Client: The site on this target, an ArsR/SmtB family transcription factor from Novosphingobium, features an arginine on a helix. My binder is a nanobody.

Target: MDKIKAIGMMSALAQPTRLDVFLTLSRIGPEGLSVGELAKLMETLPNSMSTHLAILARAGVVTPSRVGRVVTYAVDPDAAKSLAVFLLEGGREA

Starting nanobody: QVQLVESGGGLVQVGGSLRLSCVVSGSISSIYSMGWYRQAPGKRREMVADIDIDGSTLYAGSVKGRFTISRDNAKKTSYLQMNNVKPEDTGVYYCRLRNLDFYWGQGTQVTVSS

Consultant: That is the target's Arg27, numbering each chain sequentially rather than by an antibody scheme. The nanobody's CDR2 meets it, CDR3 reaches the adjoining Ile28, Gly29 and Pro30, and the framework touches Glu31, Glu37 and Leu41. All structures and binding outcomes here are computed estimates, and none has been measured.

Client: The nanobody's Arg96, in CDR3, hydrogen-bonds to the backbone of the target's Arg27 and Ile28. Is Arg96Phe a good or bad idea?

Consultant: Bad; predicted binding drops, and no reliable pose emerges. Phenylalanine cannot donate those hydrogen bonds, which probably explains the loss.

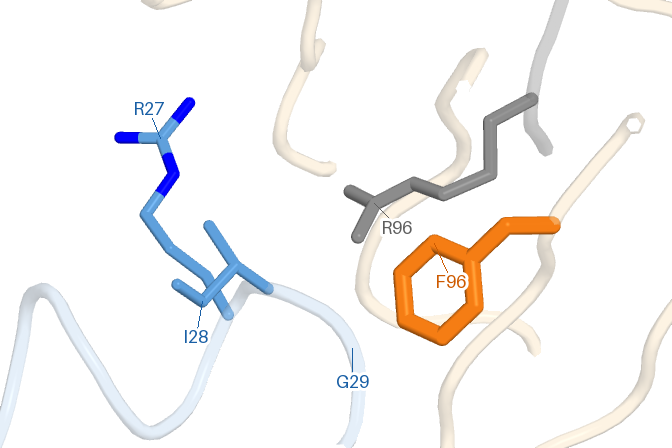
Arg96Phe beside target Arg27, Ile28 and Gly29, with the old side chain gray, the new one orange and target residues blue. Dashes in these pictures mark polar contacts in a single prediction; the text counts only contacts that most of the models share.

Client: In CDR2, Asp50 forms a salt bridge and a backbone hydrogen bond with the target's Arg27, while Tyr59 grazes its Leu41. What does Asp50Glu + Tyr59Phe do to affinity?

Consultant: It sharply reduces predicted affinity, leaving the pose uncertain. Glutamate keeps the charge but may be too long, though either replacement could be responsible.

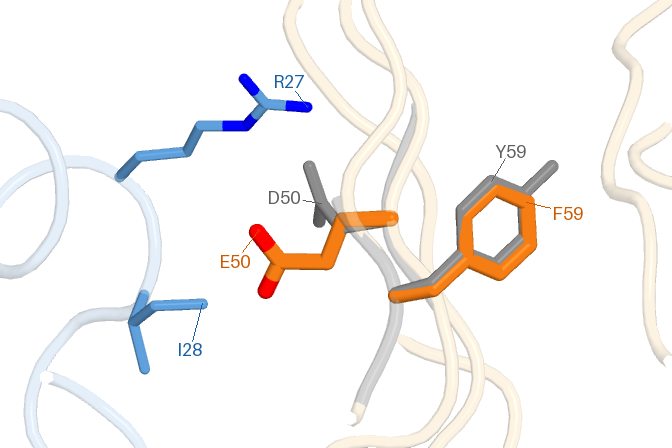
Asp50Glu + Tyr59Phe, overlaid on the earlier pose, with target Arg27 and Ile28.

Client: Asp52, also in CDR2, rests against the target's Arg27 and pairs with its charge. Does Asp52Tyr hold the target more firmly?

Consultant: No, far less firmly in the prediction, with no dependable pose. Tyrosine can stack on arginine, but apparently that cannot replace this salt bridge.

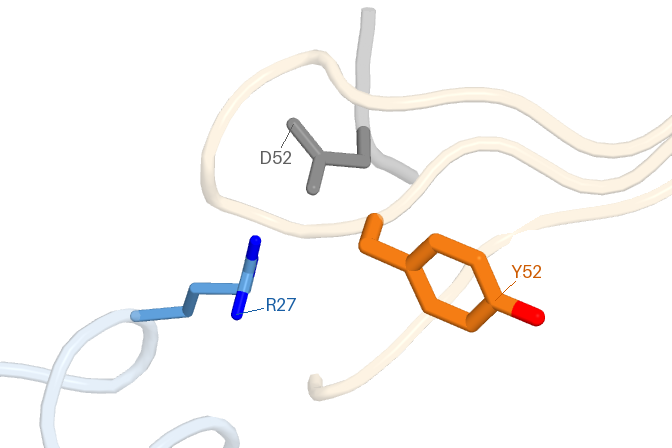
Asp52Tyr beside target Arg27.

Client: Is Asp50Gln + Arg96Gln a good idea, at the salt bridge to the target's Arg27 and the hydrogen bonds to its backbone?

Consultant: No, modelled binding plunges and the placement is unclear. Glutamine still offers hydrogen bonds, so charge or reach may matter at one or both positions.

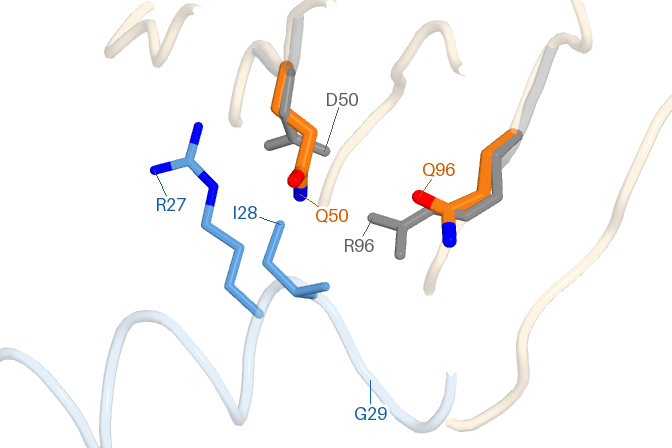
Asp50Gln + Arg96Gln, overlaid on the earlier pose, with target Arg27, Ile28 and Gly29.

Client: Ser33 in CDR1 brushes the target's Arg27, and Phe102 in CDR3 lies on its Ile28, Gly29 and Pro30. How does Ser33Ile + Phe102His affect affinity?

Consultant: Expected affinity falls steeply, without a trustworthy pose. Histidine may be too polar for that nonpolar patch, or isoleucine may crowd the arginine.

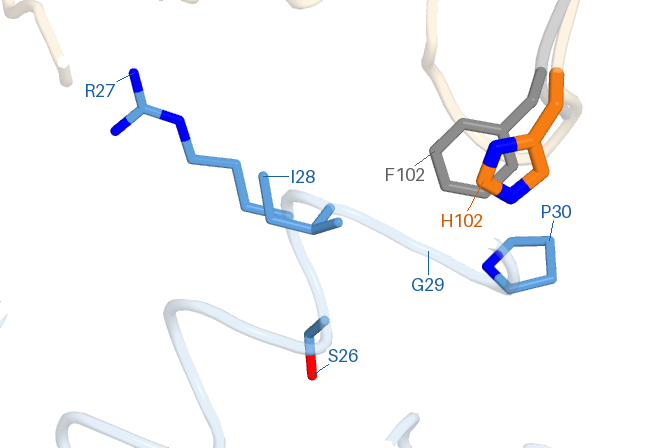
Phe102His, overlaid on the earlier pose, with target Ser26 through Pro30.

Client: Does Asp50Pro, at that salt bridge to the target's Arg27, give a firmer hold?

Consultant: No, the computed hold is much weaker, and no pose is convincing. Proline removes the charge and may also distort the nanobody's backbone.

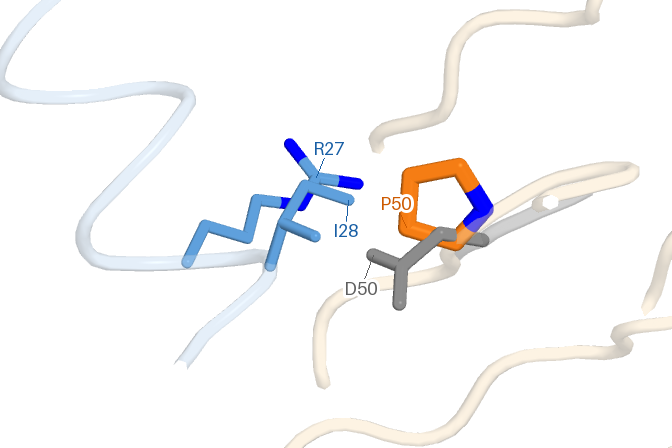
Asp50Pro, overlaid on the earlier pose, with target Arg27 and Ile28.

Client: Besides Asp50, the target's Arg27 has hydrogen bonds with Ser56 in CDR2 and contact with Arg98 in CDR3. Is Asp50Glu + Ser56Asp + Arg98Tyr good or bad?

Consultant: Very bad for predicted binding, with the pose unresolved. More negative charge should suit an arginine, so geometry may be the obstacle, but the replacements cannot be separated.

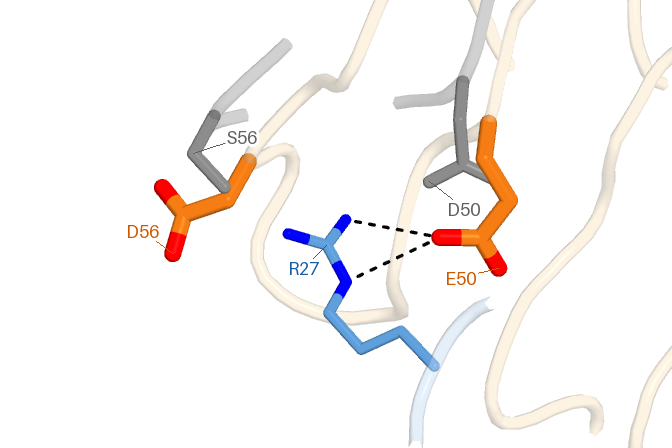
Asp50Glu and Ser56Asp around target Arg27.

Client: What does Arg98Trp + Phe102Ile do, where the old residues lean on the target's Arg27 and its Ile28 to Pro30 stretch, respectively?

Consultant: It greatly lowers modelled affinity, and the nanobody finds no clear position. Tryptophan may be too bulky, or isoleucine may cover the patch less well than a flat ring.

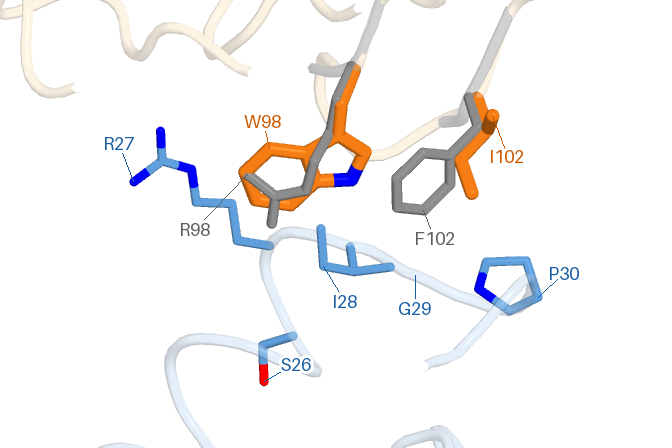
Arg98Trp + Phe102Ile, overlaid on the earlier pose, with target Ser26 through Pro30.

Client: Arg96 bonds to the target's backbone beside the patch Phe102 covers. Does Arg96Tyr + Phe102Ile bind more firmly?

Consultant: No, it is predicted to bind far more loosely, with no reliable arrangement. Both the hydrogen bonding and the ring packing are plausibly disrupted.

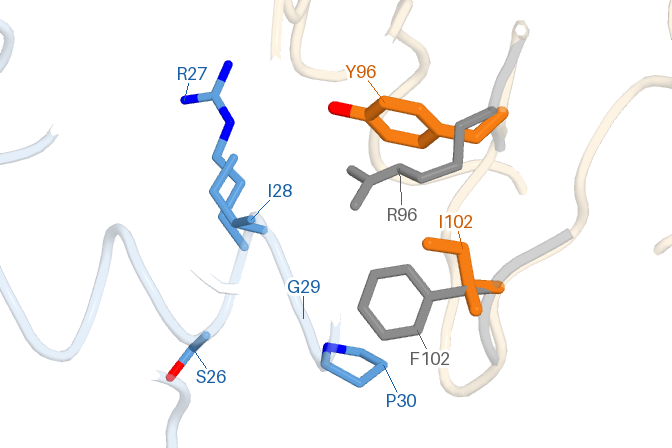
Arg96Tyr + Phe102Ile, overlaid on the earlier pose, with target Ser26 through Pro30.

Client: Ile51 and Thr57 in CDR2 only skim the target's Arg27, whose backbone Arg96 holds. Is Ile51Gln + Thr57Ala + Arg96Tyr a good idea?

Consultant: No, computed binding declines and the pose is doubtful. Losing Arg96 is the likeliest cause, since replacing it alone also hurts.

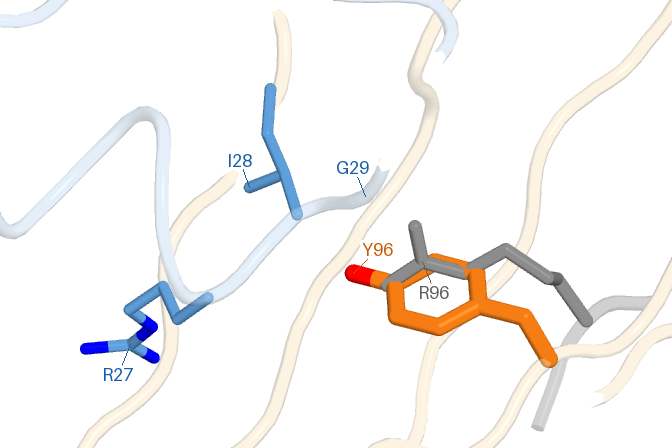
Arg96Tyr beside target Arg27, Ile28 and Gly29.

Client: Ser56 hydrogen-bonds to the target's Arg27, and Leu58 in CDR2 nestles against both Arg27 and Leu41. What happens to affinity with Ser56Leu + Leu58Arg?

Consultant: Predicted affinity drops heavily, and no pose stands out. The variant removes a hydroxyl and puts positive charge near the target's arginine; either could be costly.

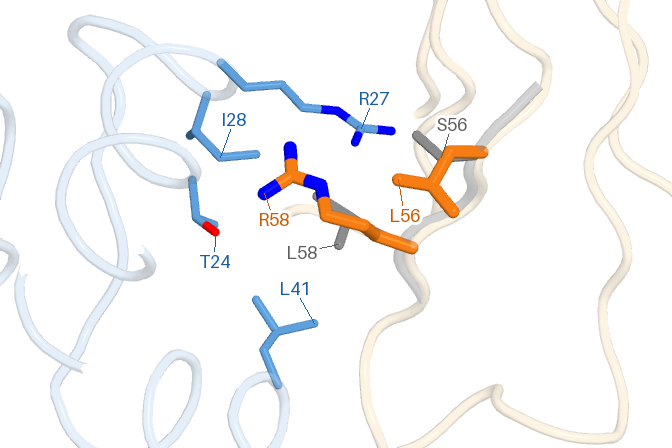
Ser56Leu + Leu58Arg, overlaid on the earlier pose, with target Thr24, Arg27, Ile28 and Leu41.

Client: Asp52 and Arg98 both touch the target's Arg27, the former through a salt bridge. Is Asp52Ala + Arg98Ser held more firmly?

Consultant: No, less firmly in the model, and its placement is uncertain. Small side chains are unlikely to clash, so lost contacts, perhaps that salt bridge, are the likelier cause.

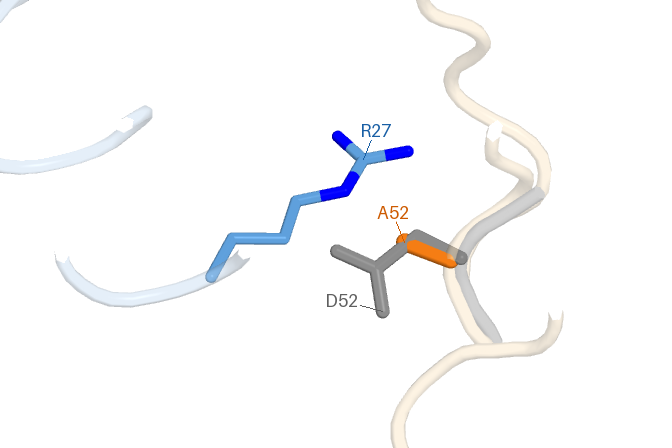
Asp52Ala beside target Arg27.

Client: Tyr32 in CDR1 has no consistent contact with the target. Is Tyr32Glu a good or bad idea?

Consultant: Good; predicted affinity rises, and this variant replaces the start as the best design so far. Glu32 makes no lasting contact either, and Arg98 stops packing against the target's Arg27. The contacts do not explain the gain.

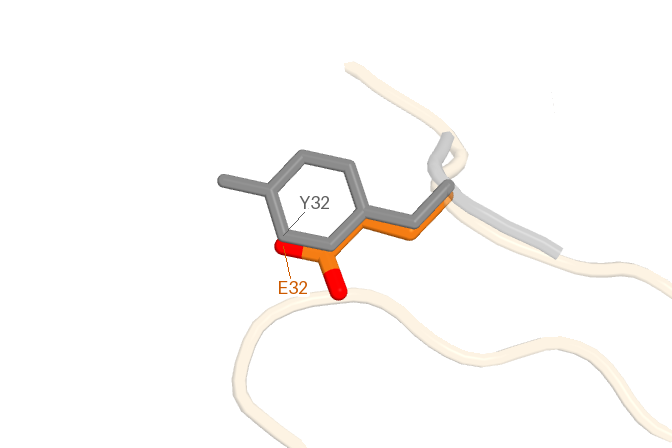
Tyr32Glu, with no target residue close enough to draw.

Client: Ile53 in CDR2 and Leu100 in CDR3 also lack stable target contacts. What does adding Ile53Lys + Leu100Gly do to affinity?

Consultant: It raises expected affinity, so both carry forward. Neither new residue settles against the target. An effect on loop shape is possible, but the contacts give no reason.

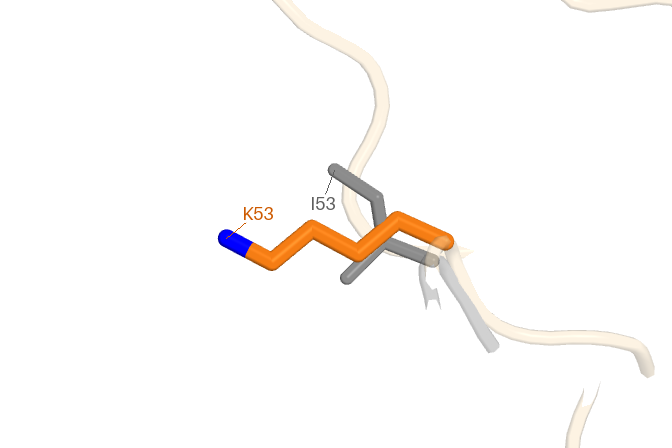
Ile53Lys, with no target residue near enough to show.

Client: Ser33 and CDR3's Asn99 have no regular target contact in this design, and Thr57 grazes the target's Arg27. Does Ser33Glu + Thr57Val + Asn99Trp bind more firmly than the best design so far?

Consultant: Yes, it is predicted to, and all three are kept. Glu33 now lies against Arg27, Val57 still grazes it, and Trp99 makes no steady contact. Arg96 loses its bond to Arg27's backbone but retains Ile28's. Another acid near the arginine plausibly helps, though Glu33 is not tested alone.

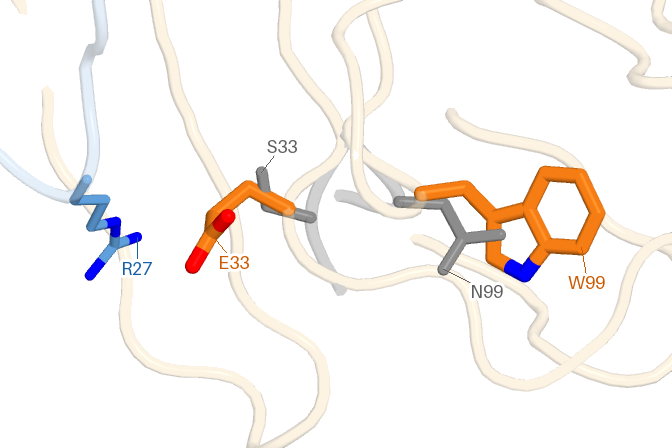
Ser33Glu and Asn99Trp, shown with target Arg27.

Client: Now Glu33 touches the target's Arg27, Arg98 hydrogen-bonds to its Ser26 backbone, and Phe102 covers Ile28 to Pro30. Is Glu33Ala + Arg98Leu + Phe102Tyr good or bad?

Consultant: Bad; modelled binding drops, so none is kept. Ala33 loses contact, and Leu98 merely brushes Arg27. Tyr102 preserves the packing and bonds to Ser26's backbone, while Arg96 regains its bond to Arg27. Those gains apparently fail to offset the losses at positions 33 and 98.

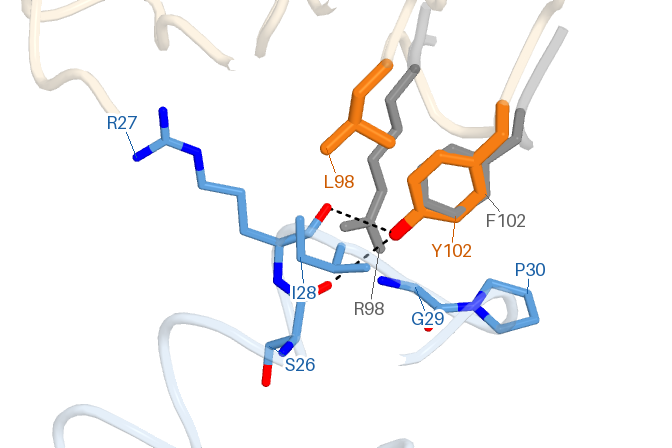
Arg98Leu and Phe102Tyr beside target Ser26 through Pro30.

Client: Which design comes out best, and what does this target want?

Consultant: The one carrying Tyr32Glu + Ser33Glu + Ile53Lys + Thr57Val + Asn99Trp + Leu100Gly, with a confidently modelled interface and far better predicted binding than the start.

Final nanobody: QVQLVESGGGLVQVGGSLRLSCVVSGSISSIEEMGWYRQAPGKRREMVADIDKDGSVLYAGSVKGRFTISRDNAKKTSYLQMNNVKPEDTGVYYCRLRWGDFYWGQGTQVTVSS

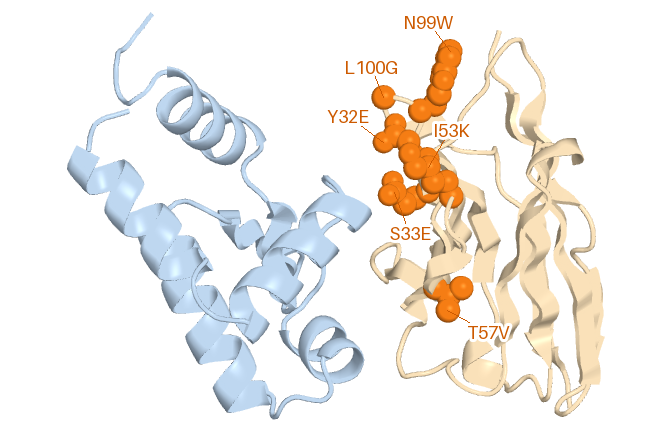
The final complex, with the target pale blue, the binder pale orange and side chains that differ from the start as orange spheres.

The predictions favor surrounding the target's Arg27 with short acids at nanobody positions 50 and 52, a small hydrogen-bonding Ser56, a nonpolar Leu58 and possibly Glu33. In CDR3, they favor arginines at 96 and 98, bonding to the target's Ile28 and Ser26 backbone, and phenylalanine at 102 over Ile28 to Pro30. Several of these preferences rest on combined replacements only.

The framework's contacts go untested. Arg44, Arg45 and Lys64 pair with the target's Glu37, Glu31 and Glu43, respectively; Met47 meets its Leu33 and Leu41, and Tyr37 and Trp104 rest on its Glu31.

The predictions argue against neutralizing or lengthening the CDR2 acids, putting an aromatic at 96, or adding positive charge at 58. They favor keeping that core and varying nearby loop positions that have little target contact.